User: The target is DNA-directed RNA polymerase subunit Rpo7 from Thermoprotei.

Target sequence: MYKIIKAKGVVRIPPEFFGKPLEEVALNVLREEYQEKVIKDIGLILSVYDVNVNEEGLILMGDGATYHEAEFNLLVYTPVLQELVEGIVVQVTNTGLFVNIGPIDGFVHISQVMDDQMRYDNIRGMLVGEKSKKVIQKGDFVRARVNSIGAYTSGKMMRIGLTMRQPYLGKLEWLKEEVSQNKS

Starting minibinder: MEIESEKSLRDMSKIALLKLILKLITSGFINKKLFYQLISFMSFREGVTTEEVLEELEEEKKK

Modelled complex:
């Protein structure tokens, strides 16, 4: 799930940046601190933007830097159990699929791909359903549901488990074919 | 960091999310995986190339 978070914080402006526009420096400091970071109870920070900085700063003895209150927006991705995601298969293995679901990847275990026995074809780089003969490979567009979320803390990668073995999930091409056949 | 408010984007379409991201590019860094995923889905659903998607988005940005 994507969210916009409005937040407050304190930004330390080093002396070497005093000649530069305050809000530009503050934005860069906040981006270095938060962008592309996983934060506990928040999720993955995708962007920091719309920074408003209090021009009145505090100076601490021995530091030389100024400390300013700032307000800013965060674009975040927070995984939610049972949410629907659309993604692109980025890797096929004998144990399952790695799927790009947006800013991160999730994993579909081979037993969760579809209601069929799946065989890994190493030569063609695909999974093949034994009964259905349906194939899935790198570059395929899919719909999946988040069925597990590994515990995460600040600085750790999020581990996302996915399933495609439910109604209306799977390779989007397969779902289009089902609709066309039902019209007859 | 102290959170003042949250707003869910759960119902936002992929095109709406991409437009938000394009506004954010002018203010700095953007997640490359997310950007490419959104472009790829637009290309797939519209039946056009990713270059054509990028050209359409540049025209939108000028408006």
């Amino acid at each position: 799930m994507y969210k916009i978070i409005k937040a407050k914080g304190v930004v330390r402006i080093p002396p070497e940046f005093f000649g530069k526009p305050l809000e530009e420096v503050a934005l860069n400091v906040l981006r270095e601190e938060y962008q592309e970071k996983v934060i506990k109870d928040i999720g993955l920070i995708l962007s920091v933007y719309d920074v408003n900085v209090n021009e009145e700063g505090l100076i601490l003895m021995g530091d030389g830097a100024t400390y300013h209150e700032a307000e800013f927006n965060l674009l975040v991705y927070t995984p939610v159990l049972q949410e629907l995601v659309e993604g692109i298969v980025v890797q096929v293995t004998n144990t399952g699929l790695f799927v790009n679901i947006g800013p991160i990847d999730g994993f579909v275990h081979i037993s969760q791909v579809m209601d069929d026995q799946m065989r890994y074809d190493n030569i063609r780089g695909m999974l093949v359903g034994e009964k259905s003969k349906k194939v899935i490979q790198k570059g395929d567009f899919v719909r999946a549901r988040v069925n597990s979320i590994g515990a995460y803390t600040s600085g750790k990668m999020m581990r996302i488990g996915l399933t495609m073995r439910q109604p209306y999930l799977g390779k989007l091409e397969w779902l289009k074919e089902e609709v066309s056949q039902n019209k007859s | 960091m102290e959170i003042e408010s949250e707003k869910s984007l759960r119902d936002m379409s992929k095109i709406a999310l991409l437009k938000l991201i394009l506004k954010l590019i002018t203010s700095g860094f953007i997640n490359k995986k997310l950007f490419y995923q959104l472009i790829s889905f637009m290309s797939f659903r519209e039946g056009v190339t990713t270059e054509e998607v990028l050209e359409e988005l540049e025209e939108e940005k000028k408006k």

All structures and outcomes here are computed predictions, with nothing measured in a laboratory. What does p.Phe44Trp do to the binder?

Expert: Predicted binding is unchanged. In the binder's second helix, Phe44 rests against target Phe141 and Leu172. The larger tryptophan keeps both contacts and reaches target Lys176, without evident benefit. The starting design remains the template, the best design so far, from which each mutant is made and against which it is judged.

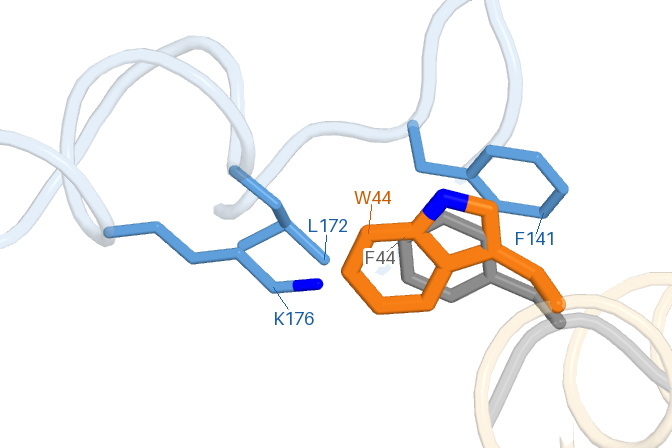
The p.Phe44Trp replacement, with the old side chain gray, the new one orange, and target Phe141, Leu172 and Lys176 blue. Each close-up shows one of several predicted models, with close polar atoms joined by dashes; the description keeps to bonds found in a majority of the models.

User: What about p.Lys14Glu?

Expert: This mutant is predicted to bind far worse and is dropped. Lys14, in the binder's first helix, lies against target Glu86, whereas glutamate finds no stable partner. Repulsion between the acids is a likely cause. Binder Ser27 and Asn31 also lose hydrogen bonds to the target, although others form elsewhere.

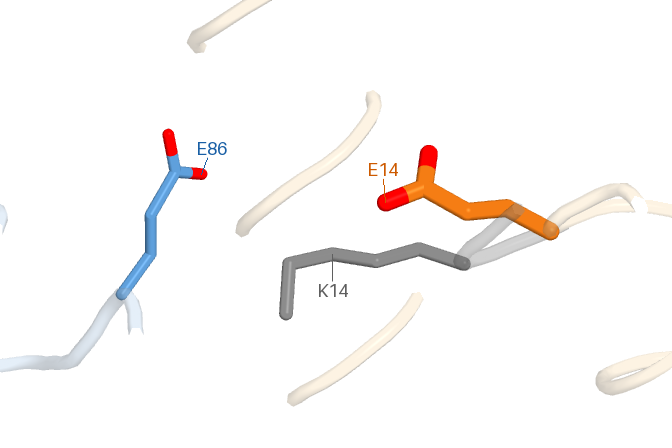
The p.Lys14Glu replacement beside target Glu86.

User: And p.Ser5Glu?

Expert: The modelled interface is about as good as before. This binder strand position hydrogen-bonds to target Lys6 through the backbone, which glutamate preserves. Its side chain adds contact with that lysine, while binder Glu6 loses contact with target Ile5.

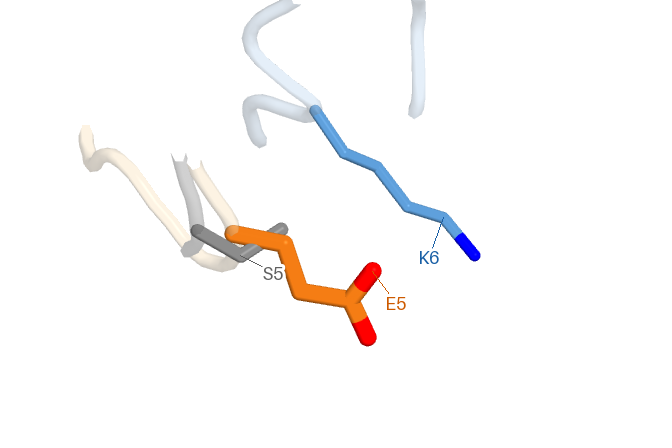
The p.Ser5Glu replacement with target Lys6.

User: How does p.Ile3Val fare?

Expert: It is expected to neither help nor hurt. Ile3, on the binder strand, touches target Ile5 and Ile42. The shorter valine keeps only Ile5, suggesting that reaching Ile42 from here is dispensable.

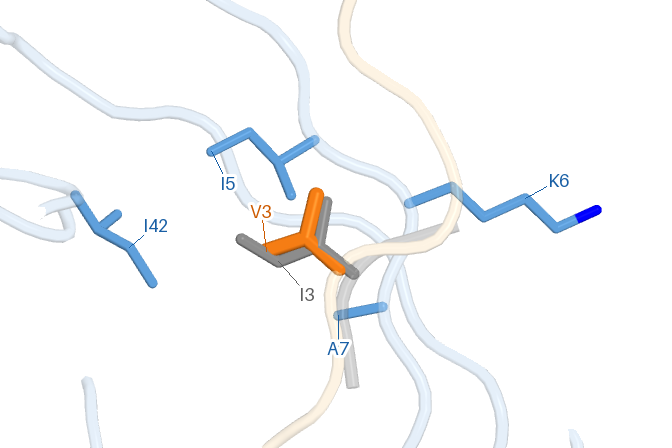
The p.Ile3Val replacement with target Ile5, Lys6, Ala7 and Ile42.

User: What happens with p.Arg45Lys?

Expert: Predicted binding holds steady. Either side chain at this second-helix position forms a salt bridge with target Glu86 and sits near the positively charged target Arg143, so the balance of charges is similar.

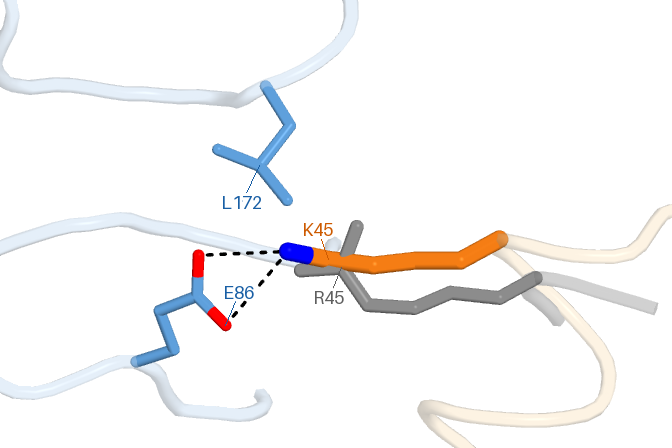
The p.Arg45Lys replacement with target Glu86 and Leu172.

User: What does p.Lys14His do?

Expert: The mutant is predicted to bind about equally well. Histidine only grazes target Glu86, where lysine lies against it. That contact therefore seems to matter little, and the glutamate penalty probably comes from introducing a negative charge.

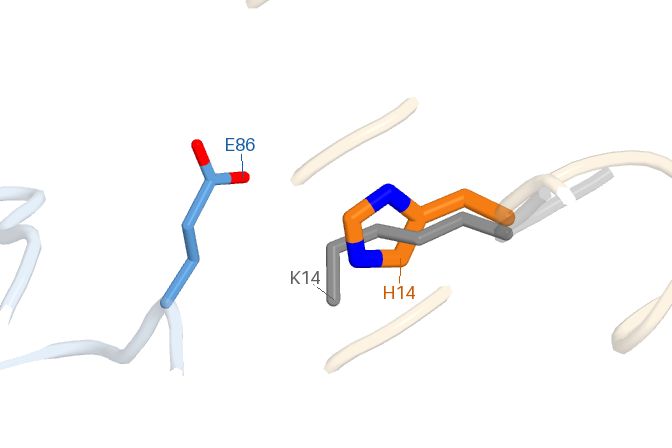
The p.Lys14His replacement beside target Glu86.

User: And p.Leu24Phe?

Expert: There is no real change in predicted binding. Leu24, in the binder's first helix, meets target Tyr49 and Leu75. Phenylalanine keeps Tyr49 and trades Leu75 for target Ser47, so this patch appears to accept either hydrophobic shape.

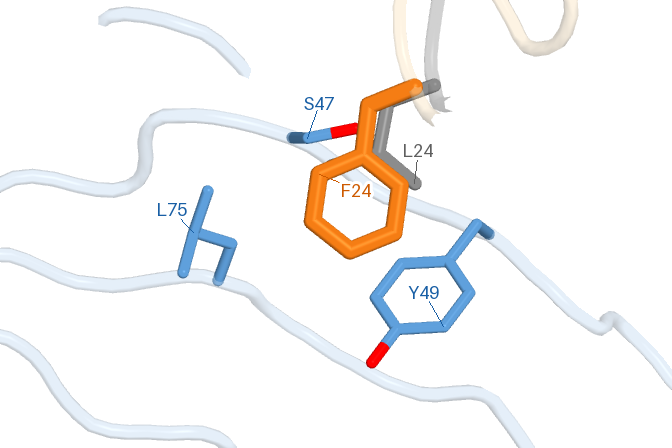
The p.Leu24Phe replacement with target Ser47, Tyr49 and Leu75.

User: How about p.Ser5Asn?

Expert: Predicted binding is unchanged, and the template is still the starting design. Like serine and glutamate, asparagine maintains the backbone hydrogen bond to target Lys6. The main chain seems to do the work here.

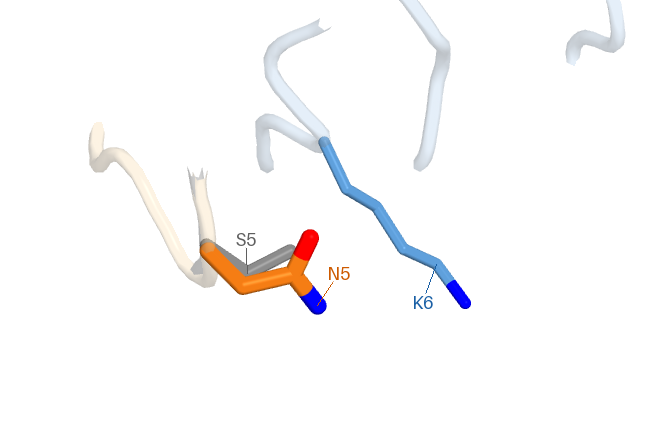
The p.Ser5Asn replacement with target Lys6.

User: What is the effect of p.Gln37Tyr?

Expert: Predicted binding is improved, and this mutant becomes the template. Gln37, in the binder's second helix, hydrogen-bonds to the backbone of target Glu86 and touches target Asn100 and Gly102. Tyrosine instead lies against target Tyr2, Gly102 and Pro103, a surface that plausibly suits a flat aromatic ring. The binder also shifts, bringing its Leu9 to target Leu75 and its Met12 and Leu20 to target Ile4 while giving up other contacts. The gain may partly reflect this new seating.

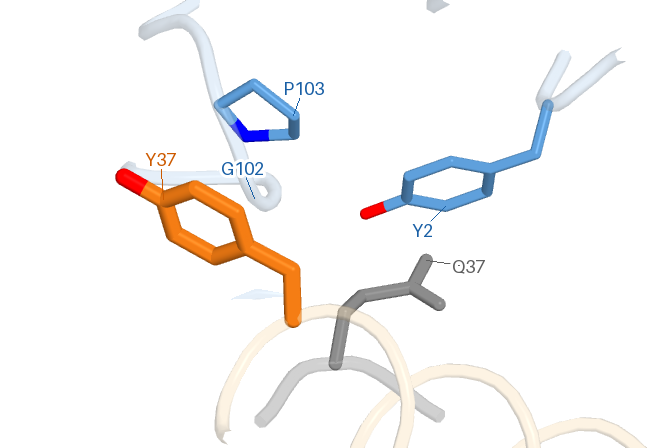
The p.Gln37Tyr replacement with target Tyr2, Gly102 and Pro103, the old binder overlaid on the new pose.

User: What about p.Leu9Trp?

Expert: The modelled interface deteriorates, so leucine stays. In the loop after the binder strand, Leu9 makes a backbone hydrogen bond to target Tyr2 and nestles among target Tyr2, Lys3, Ile4 and Leu75. Tryptophan retains the bond but packs only against Ile4, and the binder moves. Its ring is probably too bulky for this space.

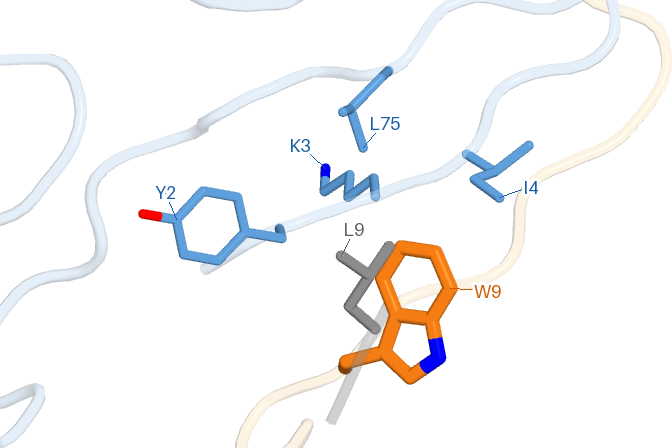
The p.Leu9Trp replacement with target Tyr2, Lys3, Ile4 and Leu75.

User: And p.Phe29Ala?

Expert: This replacement is expected to help, and it joins Tyr37 in the template. Phe29, in the loop between the binder's helices, touches target Leu27 and Tyr49 and makes a backbone hydrogen bond to target Ser47. Alanine keeps only the bond. The contacts do not explain the gain, though the large ring may fit awkwardly in this pose.

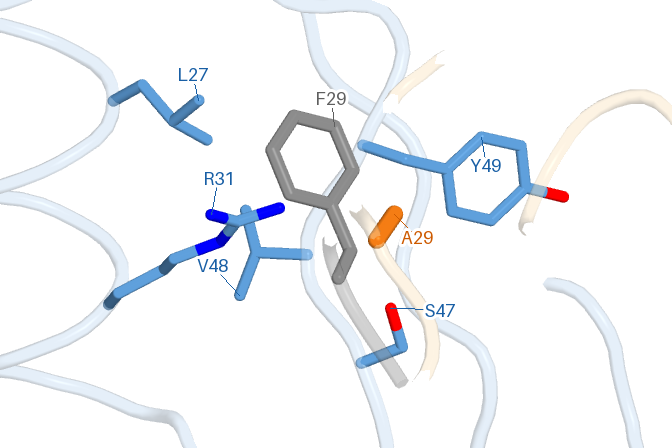
The p.Phe29Ala replacement with target Leu27, Arg31, Ser47, Val48 and Tyr49.

User: How does p.Phe44Tyr fare?

Expert: Predicted binding stays level, and the template keeps phenylalanine. In the current pose, binder Phe44 leans on target Glu86. Tyrosine does the same, with no new interaction from its hydroxyl.

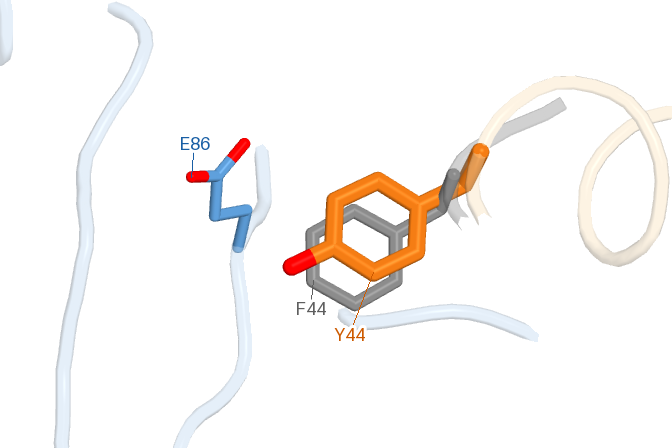
The p.Phe44Tyr replacement beside target Glu86.

User: What happens with p.Glu4Ile?

Expert: It makes little difference to predicted binding and is not kept. Glu4, on the binder strand, forms a salt bridge with target Lys8 but lies near the acidic target Glu71. Isoleucine preserves the backbone bond to target Lys6 and touches target Lys6, Ala7, Lys8 and Glu71. Added packing and relief from repulsion may offset the lost salt bridge.

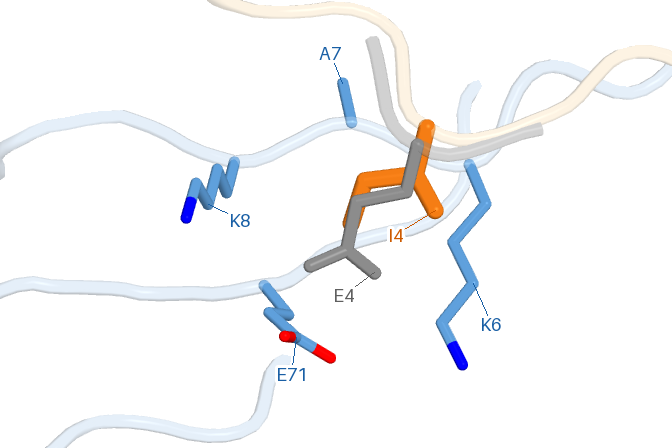
The p.Glu4Ile replacement with target Lys6, Ala7, Lys8 and Glu71.

User: What does p.Leu34His do?

Expert: The modelled interface neither improves nor deteriorates, so the template stands. Leu34, in the binder's second helix, contacts target Leu46 and Leu75. Histidine keeps Leu46, loses Leu75 and hydrogen-bonds to target Glu36. Together with some rearranged packing elsewhere, this looks like an even trade.

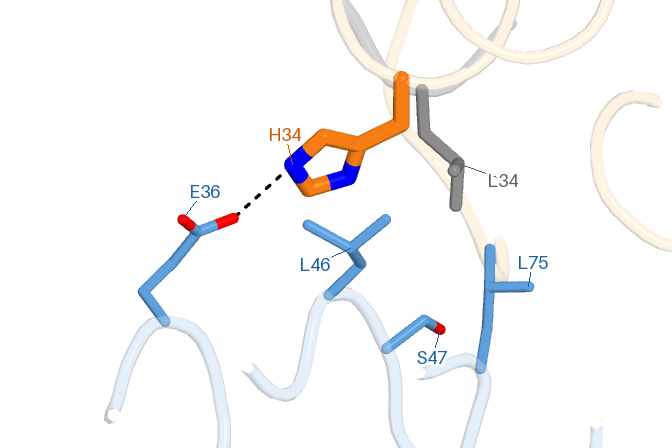
The p.Leu34His replacement with target Glu36, Leu46, Ser47 and Leu75.

User: And p.Leu9Pro?

Expert: Predicted binding is sharply reduced, and the mutant is discarded. Proline loses leucine's backbone hydrogen bond to target Tyr2 and only brushes target Tyr2 and Ile4, while the binder changes position. Proline lacks an amide hydrogen and restricts the backbone. Losing both the bond and the packing may explain why it fares worse than tryptophan.

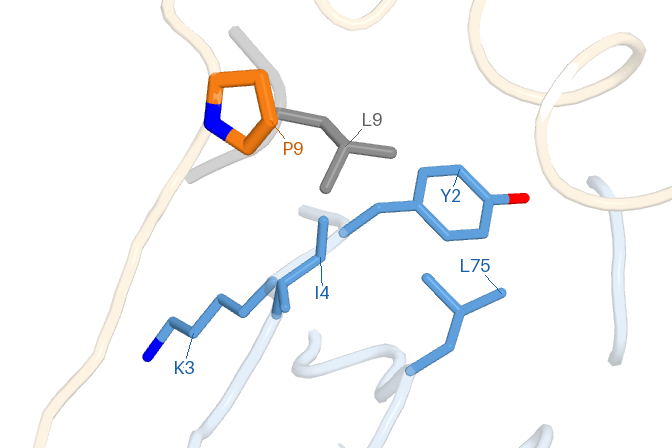
The p.Leu9Pro replacement with target Tyr2, Lys3, Ile4 and Leu75.

User: How about p.Leu34Gln?

Expert: This mutant is predicted to bind better and becomes the template. Glutamine exchanges leucine's packing against target Leu46 and Leu75 for a hydrogen bond to the Leu46 backbone. Binder Ala29, Leu38 and Phe44 gain contact with target Tyr49, Tyr2 and Leu84, respectively, while some other packing is lost. Histidine brings those same surrounding changes without a benefit, which points to glutamine's hydrogen bond as the likely difference.

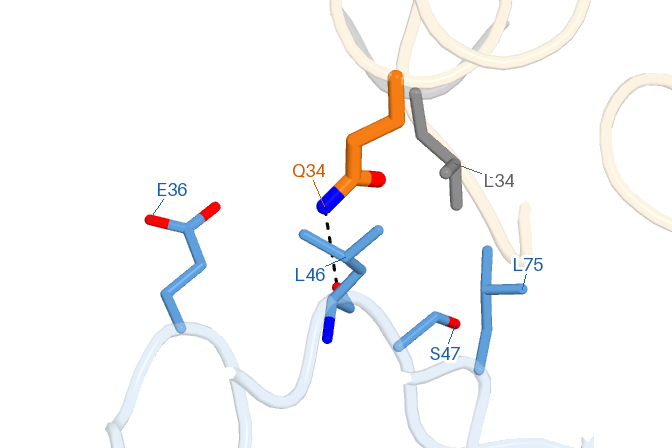
The p.Leu34Gln replacement with target Glu36, Leu46, Ser47 and Leu75.

User: Which design is best overall?

Expert: The one combining p.Phe29Ala, p.Leu34Gln and p.Gln37Tyr, which is predicted to bind far better than the start, with a confidently modelled interface.

Final sequence: MEIESEKSLRDMSKIALLKLILKLITSGAINKKQFYYLISFMSFREGVTTEEVLEELEEEKKK

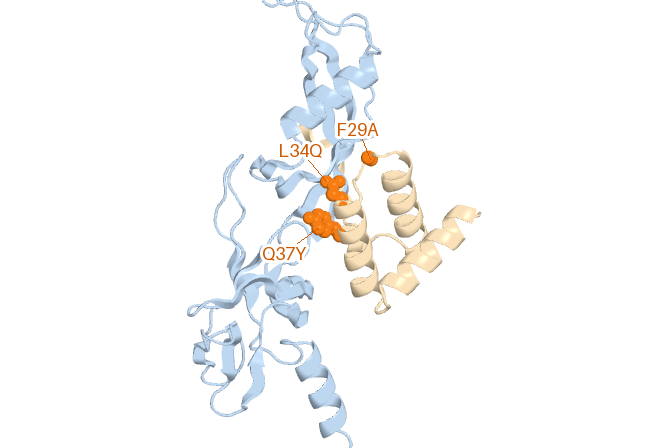
The whole final complex, with the target pale blue, the binder pale orange and the side chains that differ from the start as orange spheres.

User: What does this target want from a binder?

Expert: The predictions favor a binder strand that pairs through its backbone with target Ile4, Lys6 and Lys8, followed by Leu9 bonding to target Tyr2 and packing beside it. Binder positions 3, 4 and 5 tolerate the replacements tried, but position 9 favors a medium-sized aliphatic side chain.

In the binder's second helix, they favor an aromatic residue at 37, against target Tyr2, Gly102 and Pro103, and glutamine at 34 to reach the backbone of target Leu46. In that pose, small alanine is preferred to phenylalanine at binder position 29. Larger rings at binder positions 24 and 44 bring no expected gain.

The predictions argue against proline or bulky tryptophan at binder position 9 and, at least in the starting pose, against a negative charge at binder position 14 near target Glu86.